# Reading a minibinder's interface with a Thermoplasma protein

Our starting design is a 66-residue minibinder that lays its β-strands against a sugar fermentation stimulation protein homolog from Thermoplasma, or possibly one domain of it. The structures and binding effects that follow may be plausible, but all are computed and none is measured.

Target sequence: MRFEGLIGARILKRINRFAVQIDVEGRTELAHLHDPGRLLEIVYPGNEVLVRRTDGPKLKWRIEFGKINGRYVLIDSGLHSDIARRFLPEGAVPEVRVGRKRIDFRYGDDYIEVKGCTLMANGIAMFPDAPTKRGLEHLKTLETLASSGYRSHVMMIITRDDVRCFYPNFETDPKFAEAFLRLVPAYVKAHFLTFGFDGLYLRYAGSIGLCADVGHGTNGRL

Starting binder: MSRRPRRRTRRATLAEAAAIVRRALASGRYSYHSMEFDGRLIIQILDDETGEIVEQIYVNDSRRRR

Here is the predicted structure of the unmutated complex.
């Protein structure tokens, strides 16, 4: 995925979970932060971000990337479904209703829920970065679909490439984490795709597995 | 050129798909990703410099051609 029109900026102050005051080209501006995570390791005063101008009715700037450990990671959850869709078969249907819930994609009898992941500790990618009632509800919907004879998938879009494996975040959301480990892989297939940013392109950097699955994993390599 | 190239889509047998992937990897310019949906193996060939999917391969039934 190619990113054009990115401008370097610095975080001055987080106003709320969706608005950040930035210094861009010597001007103090407000930028939209569209990510549900706490992002404590990225969104702090003095840190570098990459922003783009928007013509939206609200804020005129949008944060796309934040700097951590000498690299830029994508912190725009609005792009996760678009990234995931590139890896899906042609004809996958977006925004599918299942009762009163929505799942991100359907292809035939396959249902795919997409989650973004930026949190890492000691090379372990972790989700969620904030408590997620909706995330748990999506897992339960996927379980119900699997029990009804469908195929259920969770697709983790991991927007960094400095990770070895994935594990659910028990500290932040133990109920989600317990459900994840109970359902994967028995009811839900999990796909953990990693991505790195080079300043112009966000690129697929390989797939990883669960951290508990070590030593013998052949992760679809030739 | 100023336009983004469109990705190619093709159907192939498993043997043909494996040969395409092997050649792509040997060039040092490409990587691949694969997933199975609705009993169909789907392979993407990715340009390592741009991250663009340049080819998507729908794997046919390996026991019969066409």
């Amino acid at each position: 995925m190619r990113f054009e029109g990115l401008i370097g900026a610095r975080i001055l102050k987080r106003i709320n979970r969706f608005a950040v005051q930035i210094d861009v080209e010597g001007r103090t501006e407000l930028a939209h932060l569209h990510d549900p995570g706490r992002l404590l390791e990225i969104v702090y005063p003095g840190n570098e971000v990459l922003v783009r101008r928007t013509d939206g009715p609200k804020l005129k700037w949008r944060i796309e990337f934040g700097k951590i450990n000498g690299r830029y990671v994508l912190i725009d959850s609005g792009l996760h479904s678009d990234i995931a869709r590139r890896f899906l078969p042609e004809g996958a249907v977006p925004e599918v209703r299942v009762g009163r819930k929505r799942i991100d994609f359907r292809y035939g009898d396959d249902y795919i829920e997409v989650k973004g992941c930026t949190l890492m500790a000691n090379g372990i990618a972790m989700f969620p970065d904030a408590p997620t009632k909706r995330g748990l509800e999506h897992l339960k919907t996927l379980e119900t679909l699997a029990s009804s004879g469908y195929r259920s998938h969770v697709m983790m879009i991991i927007t960094r490439d400095d990770v070895r494996c994935f594990y659910p975040n028990f500290e932040t959301d133990p109920k989600f984490a317990e459900a994840f480990l109970r359902l994967v892989p028995a009811y839900v297939k999990a796909h953990f795709l990693t991505f790195g940013f080079d300043g112009l392109y966000l690129r697929y950097a390989g797939s990883i597995g669960l951290c508990a699955d070590v030593g013998h994993g052949t992760n679809g390599r030739l | 050129m100023s336009r983004r190239p469109r990705r190619r889509t093709r159907r192939a047998t498993l043997a043909e798909a494996a040969a395409i992937v092997r050649r792509a990897l040997a060039s040092g310019r490409y990587s691949y990703h694969s997933m199975e949906f609705d009993g169909r193996l789907i392979i993407q060939i990715l340009d390592d410099e741009t991250g663009e999917i340049v080819e998507q391969i729908y794997v046919n039934d390996s026991r019969r051609r066409r």

The binder's His33 and Leu46 rest against the target's helical Phe87 and strand residue Tyr204, while binder Met35 meets target Met155 and His191. Binder Phe37 sits among the target's Leu88, Pro89, Tyr107, Asp110, Ile112 and His153. Next door, binder Asp38 forms a salt bridge with target Arg151. Each design is made from the running best and compared with it.

## Leu25Phe, Phe37Tyr, Arg40His and Glu49Asn

What happens when these substitutions in the binder's helix, strands and a loop arrive together?

Prediction: The design binds far worse, and the running best stands. No reliable placement emerges, so there are no new contacts to read. Previously, Leu25 made no lasting contact, Arg40 grazed target Tyr107, and Glu49's backbone hydrogen-bonded to target Arg203. Tyrosine adds a hydroxyl that might be hard to accommodate at the enclosed position 37, but no single substitution can be blamed.

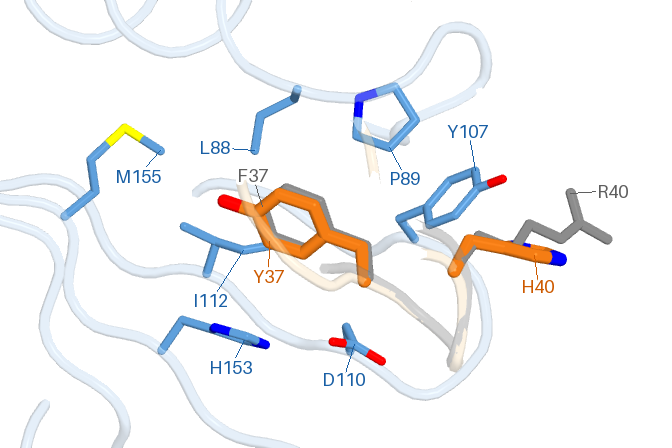
Phe37Tyr and Arg40His near target Leu88, Pro89, Tyr107 and His153, with old side chains gray, new ones orange and target residues blue. The close-ups each come from a single predicted structure, whose polar contacts are dashed; some don't hold up in repeat predictions, and the text doesn't count them.

## Glu49Arg

What does reversing the charge of this binder loop residue do?

Prediction: Glu49Arg stabilizes the complex, and this design becomes the running best. The backbone hydrogen bond to target Arg203 gives way to glancing contact with target Asp198, Tyr201 and Arg203. A positive charge might suit Asp198, but no salt bridge appears, and the contacts do not explain the gain.

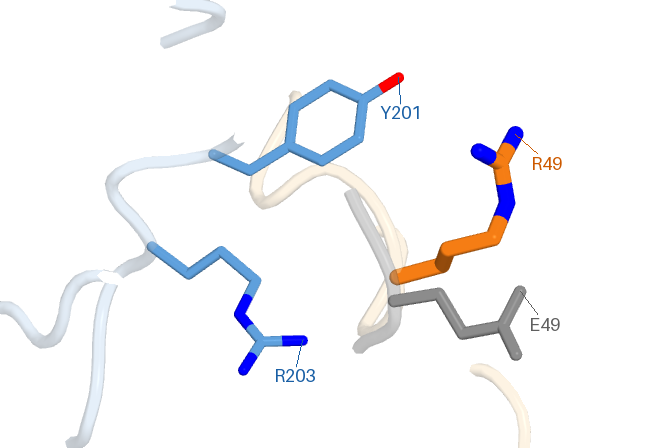
Glu49Arg beside target Tyr201 and Arg203.

## Arg4Met

How does an uncharged side chain fare in the binder's arginine-rich N-terminal loop?

Prediction: Binding is about the same, so Arg4 stays. Although it lies near the like charge of target Arg86 in the starting design, it has no persistent contact in the running best. Methionine only brushes Arg86, which suggests that neither residue contributes much.

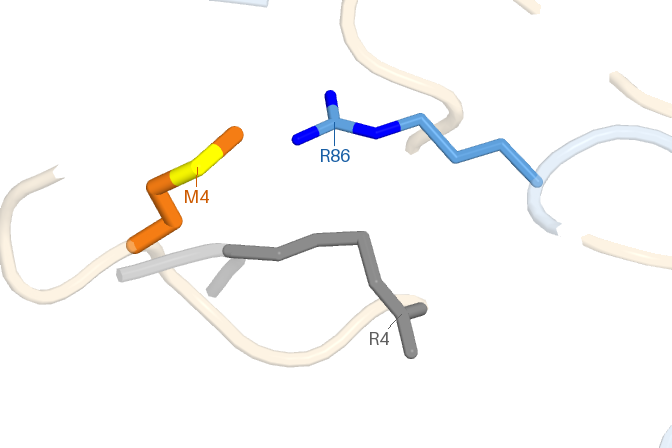
Arg4Met near target Arg86.

## Asp48Asn

Suppose this loop aspartate becomes its neutral amide. What follows?

Prediction: The complex is about as stable as before, and the substitution is not kept. Asp48 hydrogen-bonds to target Arg203 through its backbone, whereas Asn48 makes only faint contact there. Neither that bond nor the negative charge seems decisive.

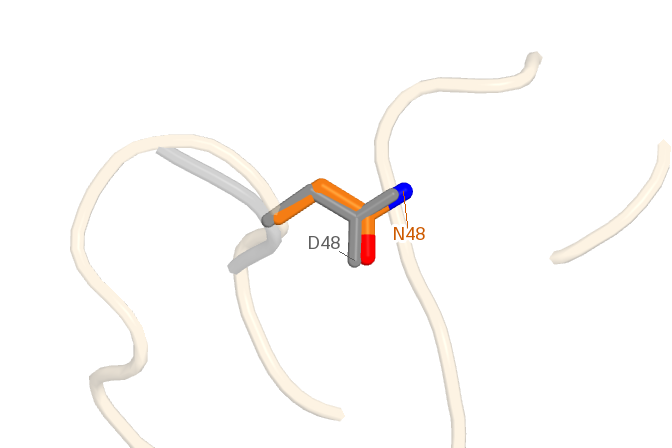
A close view of Asp48Asn, with no target residue near enough to be drawn.

## Asp38Trp, Leu46His, Gly51Asp and Glu52Ile

What should we expect from this set, spread over a loop and the binder's third and fourth strands?

Prediction: Together they strongly destabilize the complex, and none is carried forward. The binder has no dependable docked position. Tryptophan cannot reproduce Asp38's salt bridge with target Arg151, and histidine is more polar than the leucine lying against target Phe87 and Tyr204. Gly51 only skimmed target Arg203, and Glu52 had no stable partner in the running best. Bulk at 38 or polarity at 46 could be costly, but the effects cannot be separated.

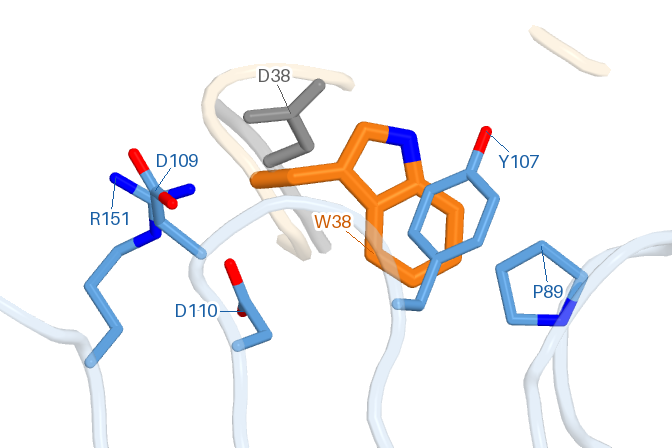
Asp38Trp with target Pro89, Tyr107, Asp109, Asp110 and Arg151.

## Arg7Leu, Phe37Lys, Ile42Glu and Tyr58Lys

Here one loop residue loses its charge and three strand residues gain one. How does the design fare?

Prediction: It binds much worse, leaving the running best in place. Its position on the target is too uncertain to interpret. Before, Phe37 and Tyr58 leaned on target Pro89, with Ile42 touching it lightly, while Arg7 and Tyr58 hydrogen-bonded to the backbones of target Arg86 and Glu90, respectively. Burying charges around a nonpolar proline would cost them their water, a plausible explanation that this combined design cannot isolate.

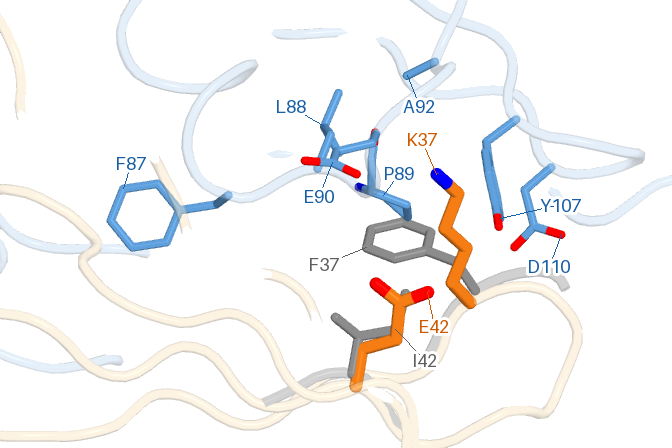
Phe37Lys and Ile42Glu near target Phe87, Leu88, Pro89, Glu90 and Tyr107.

## Gln44Lys

What about a lysine in the binder's third strand?

Prediction: There is no appreciable change in binding, and Gln44 remains. Both residues lie against target Phe87, but glutamine hydrogen-bonds to its backbone, while lysine reaches the backbones of target Arg86 and Leu88. Binder Gln56 gains a hydrogen bond to target Glu90. Meanwhile, binder Arg7 loses its bond to Arg86, and binder Ile53 leaves Phe87. The gains and losses may simply cancel.

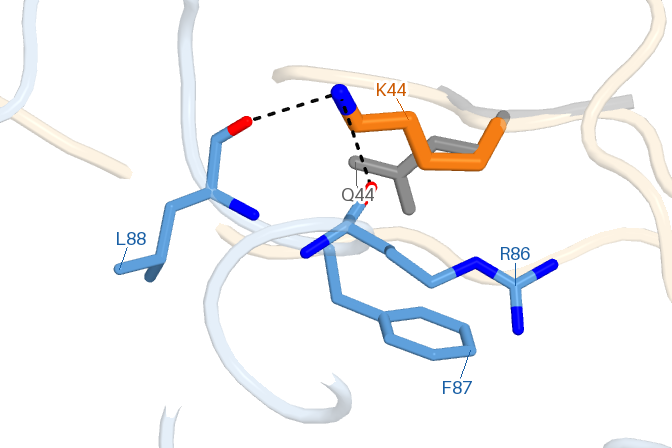
Gln44Lys alongside target Arg86, Phe87 and Leu88.

## Phe37Met

What happens if a flexible, nonpolar chain replaces this ring in the second strand?

Prediction: Stability holds roughly level, and the running best is unchanged. Methionine keeps contact with target Leu88, Pro89, Ile112 and His153 but gives up Tyr107 and Asp110. Binder Met35 also trades target His191 for Leu88. The pocket apparently accepts a hydrophobic side chain without needing an aromatic one.

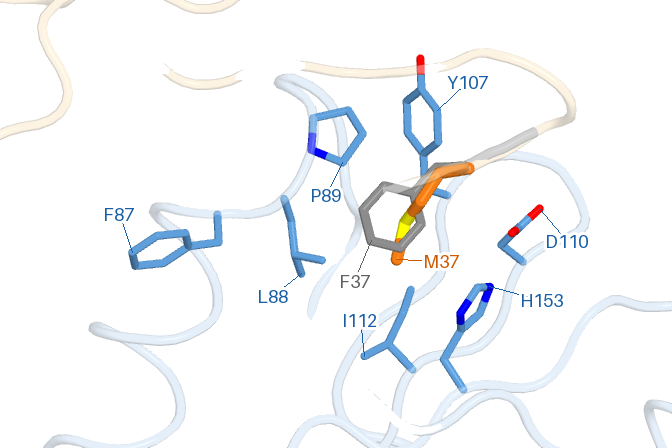
Phe37Met among target Leu88, Pro89, Tyr107, Asp110, Ile112 and His153.

## Glu52Met

And if methionine replaces an acid in the fourth strand?

Prediction: This design binds worse and is set aside. Neither Glu52 in the running best nor Met52 holds a lasting contact with the target, so the contacts leave the loss unexplained. Glu52 does pair with target Arg86 in the starting design, which hints that a looser electrostatic attraction might matter.

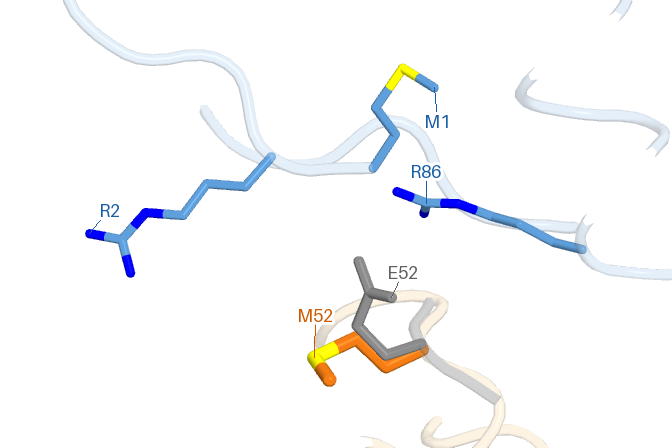
Glu52Met with the target's Met1, Arg2 and Arg86.

## Asp38Glu

What comes of lengthening this loop acid by one carbon?

Prediction: The effect on stability is negligible, and Asp38 is retained. Glutamate preserves the salt bridge with target Arg151, the contact with Tyr107 and the backbone hydrogen bond to Asp110. It also reaches target Gly108 and hydrogen-bonds to the backbone of Asp109. However, its charge now lies near both Asp109 and Asp110, and repulsion may offset the additions.

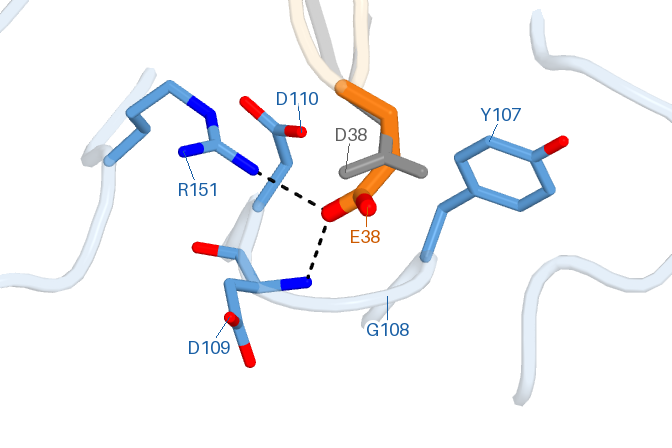
Asp38Glu with target Tyr107, Gly108, Asp109, Asp110 and Arg151.

## Arg3Pro, Ser31Ala, Phe37Ile and Asp38Gly

How does the binder respond to these substitutions in its N-terminal loop, its second strand and the turn that follows?

Prediction: It binds better, and all four enter the running best. Positions 3 and 31 have no regular target contact before or after. Ile37 retains target Pro89, Tyr107, Asp110 and His153 while losing Leu88 and Ile112. Gly38 keeps the backbone hydrogen bond to Asp110, shedding the Tyr107 contact, the Arg151 salt bridge and the like-charge encounter with Asp110.

Isoleucine suits a β-strand, and glycine may ease the turn while relieving repulsion. These are inferences, and the gain belongs to the group.

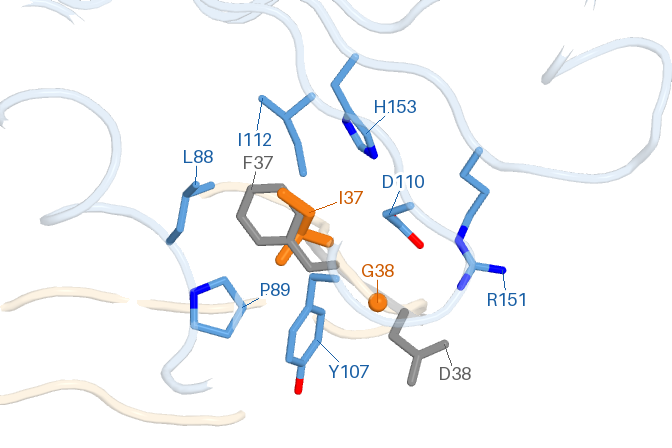
Phe37Ile and Asp38Gly with target Pro89, Tyr107, Asp110, Arg151 and His153.

## Gln44Asn

What if the amide at this strand position is one carbon shorter?

Prediction: The shorter side chain stabilizes the complex, giving a new running best. Like glutamine, asparagine rests on target Phe87 and hydrogen-bonds to its backbone. The new contact lies elsewhere, where binder Gln56 bonds to the backbone of target Leu88. A compact amide may let the neighboring strand settle against the target while keeping its own bond.

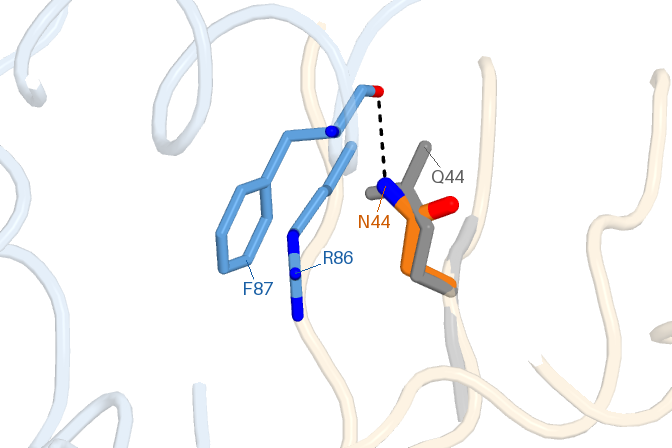
Gln44Asn next to target Arg86 and Phe87.

## Arg49Glu

What happens when the original glutamate returns to this loop?

Prediction: Binding is essentially unchanged, so Arg49 stays. Both residues make only light contact with target Asp198, Tyr201 and Arg203. Arginine's earlier advantage does not show in this background, which argues against a firm need for positive charge here.

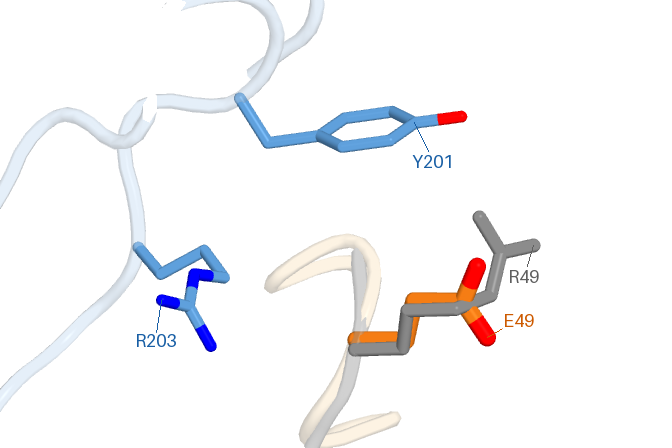
Arg49Glu beside target Tyr201 and Arg203.

## Tyr32Phe

Does the hydroxyl on this second-strand ring matter?

Prediction: Removing it leaves stability much the same, and Tyr32 is kept. Either ring only grazes target Tyr204, so the hydroxyl seems to have little to do at the interface.

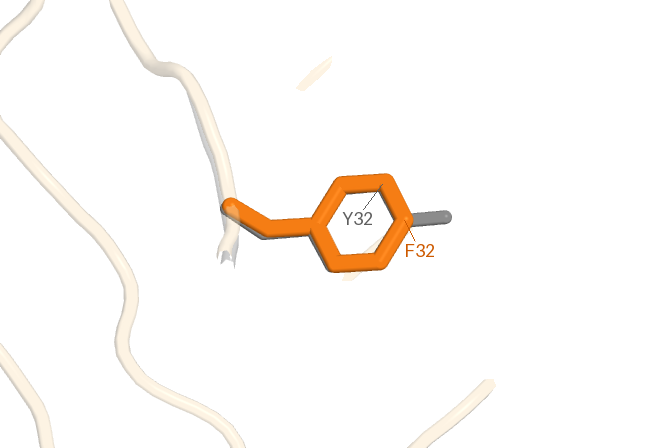
Tyr32Phe in close-up, with no target residue within drawing range.

## Met1Gln

What does a polar residue do at the binder's N-terminus?

Prediction: The design binds about as well as the running best and does not replace it. Neither methionine nor glutamine engages the target consistently, so their difference in polarity probably goes unfelt.

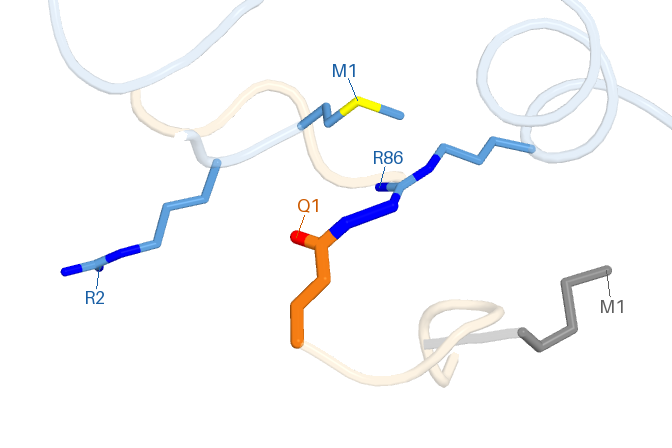
The binder's Met1Gln with the target's own Met1, Arg2 and Arg86.

## Arg64Lys

What follows from swapping one basic residue for another in the binder's tail?

Prediction: The complex is neither clearly stabilized nor destabilized, and Arg64 remains. The charge is conserved, and neither side chain finds a lasting partner on the target.

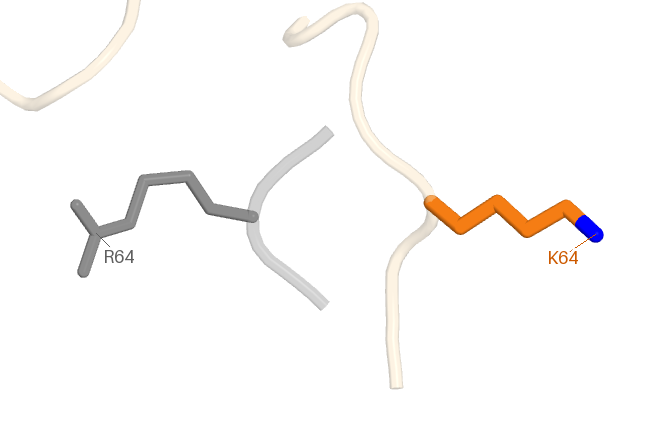
Arg64Lys shown without target residues, since none lies close enough.

## What this target wants from a binder

The best design overall carries Arg3Pro, Ser31Ala, Phe37Ile, Asp38Gly, Gln44Asn and Glu49Arg. It is predicted to bind far better than the start, with a confidently modelled interface.

Final binder: MSPRPRRRTRRATLAEAAAIVRRALASGRYAYHSMEIGGRLIINILDDRTGEIVEQIYVNDSRRRR

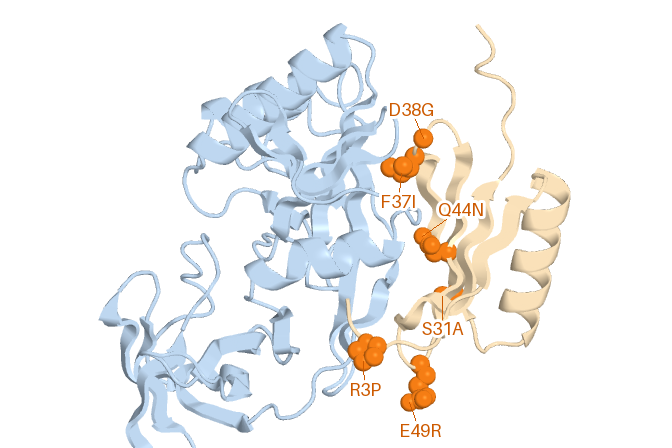
The whole final complex, with the target pale blue, the binder pale orange and side chains that differ from the start as orange spheres.

The predictions favor a largely nonpolar strand face over target Phe87, Pro89 and Tyr204. Binder His33, Met35, Leu46 and Ile53 gather around Phe87, while Ile37, Ile42 and Tyr58 cover Pro89. Apart from 37, none of these positions is varied alone, so their support comes mainly from the modelled structure.

At binder position 37, the predictions accept phenylalanine or methionine, and isoleucine as part of a successful group. That group also has glycine at 38, suggesting that the backbone bond to target Asp110 needs no accompanying salt bridge. At 44 they favor a short amide that bonds to Phe87's backbone. Binder Arg7, Gln56 and Tyr58 add hydrogen bonds to the nearby target backbone, and salt bridges join binder Arg7 to target Glu90 and binder Glu36 to target Lys189.

The binder's termini and position 49 appear tolerant of the substitutions tried singly. The predictions disfavor methionine in place of Glu52. More tentatively, since the evidence comes from combined substitutions, they advise against charges around target Pro89, added polarity at binder positions 37 and 46, and a bulky side chain at 38.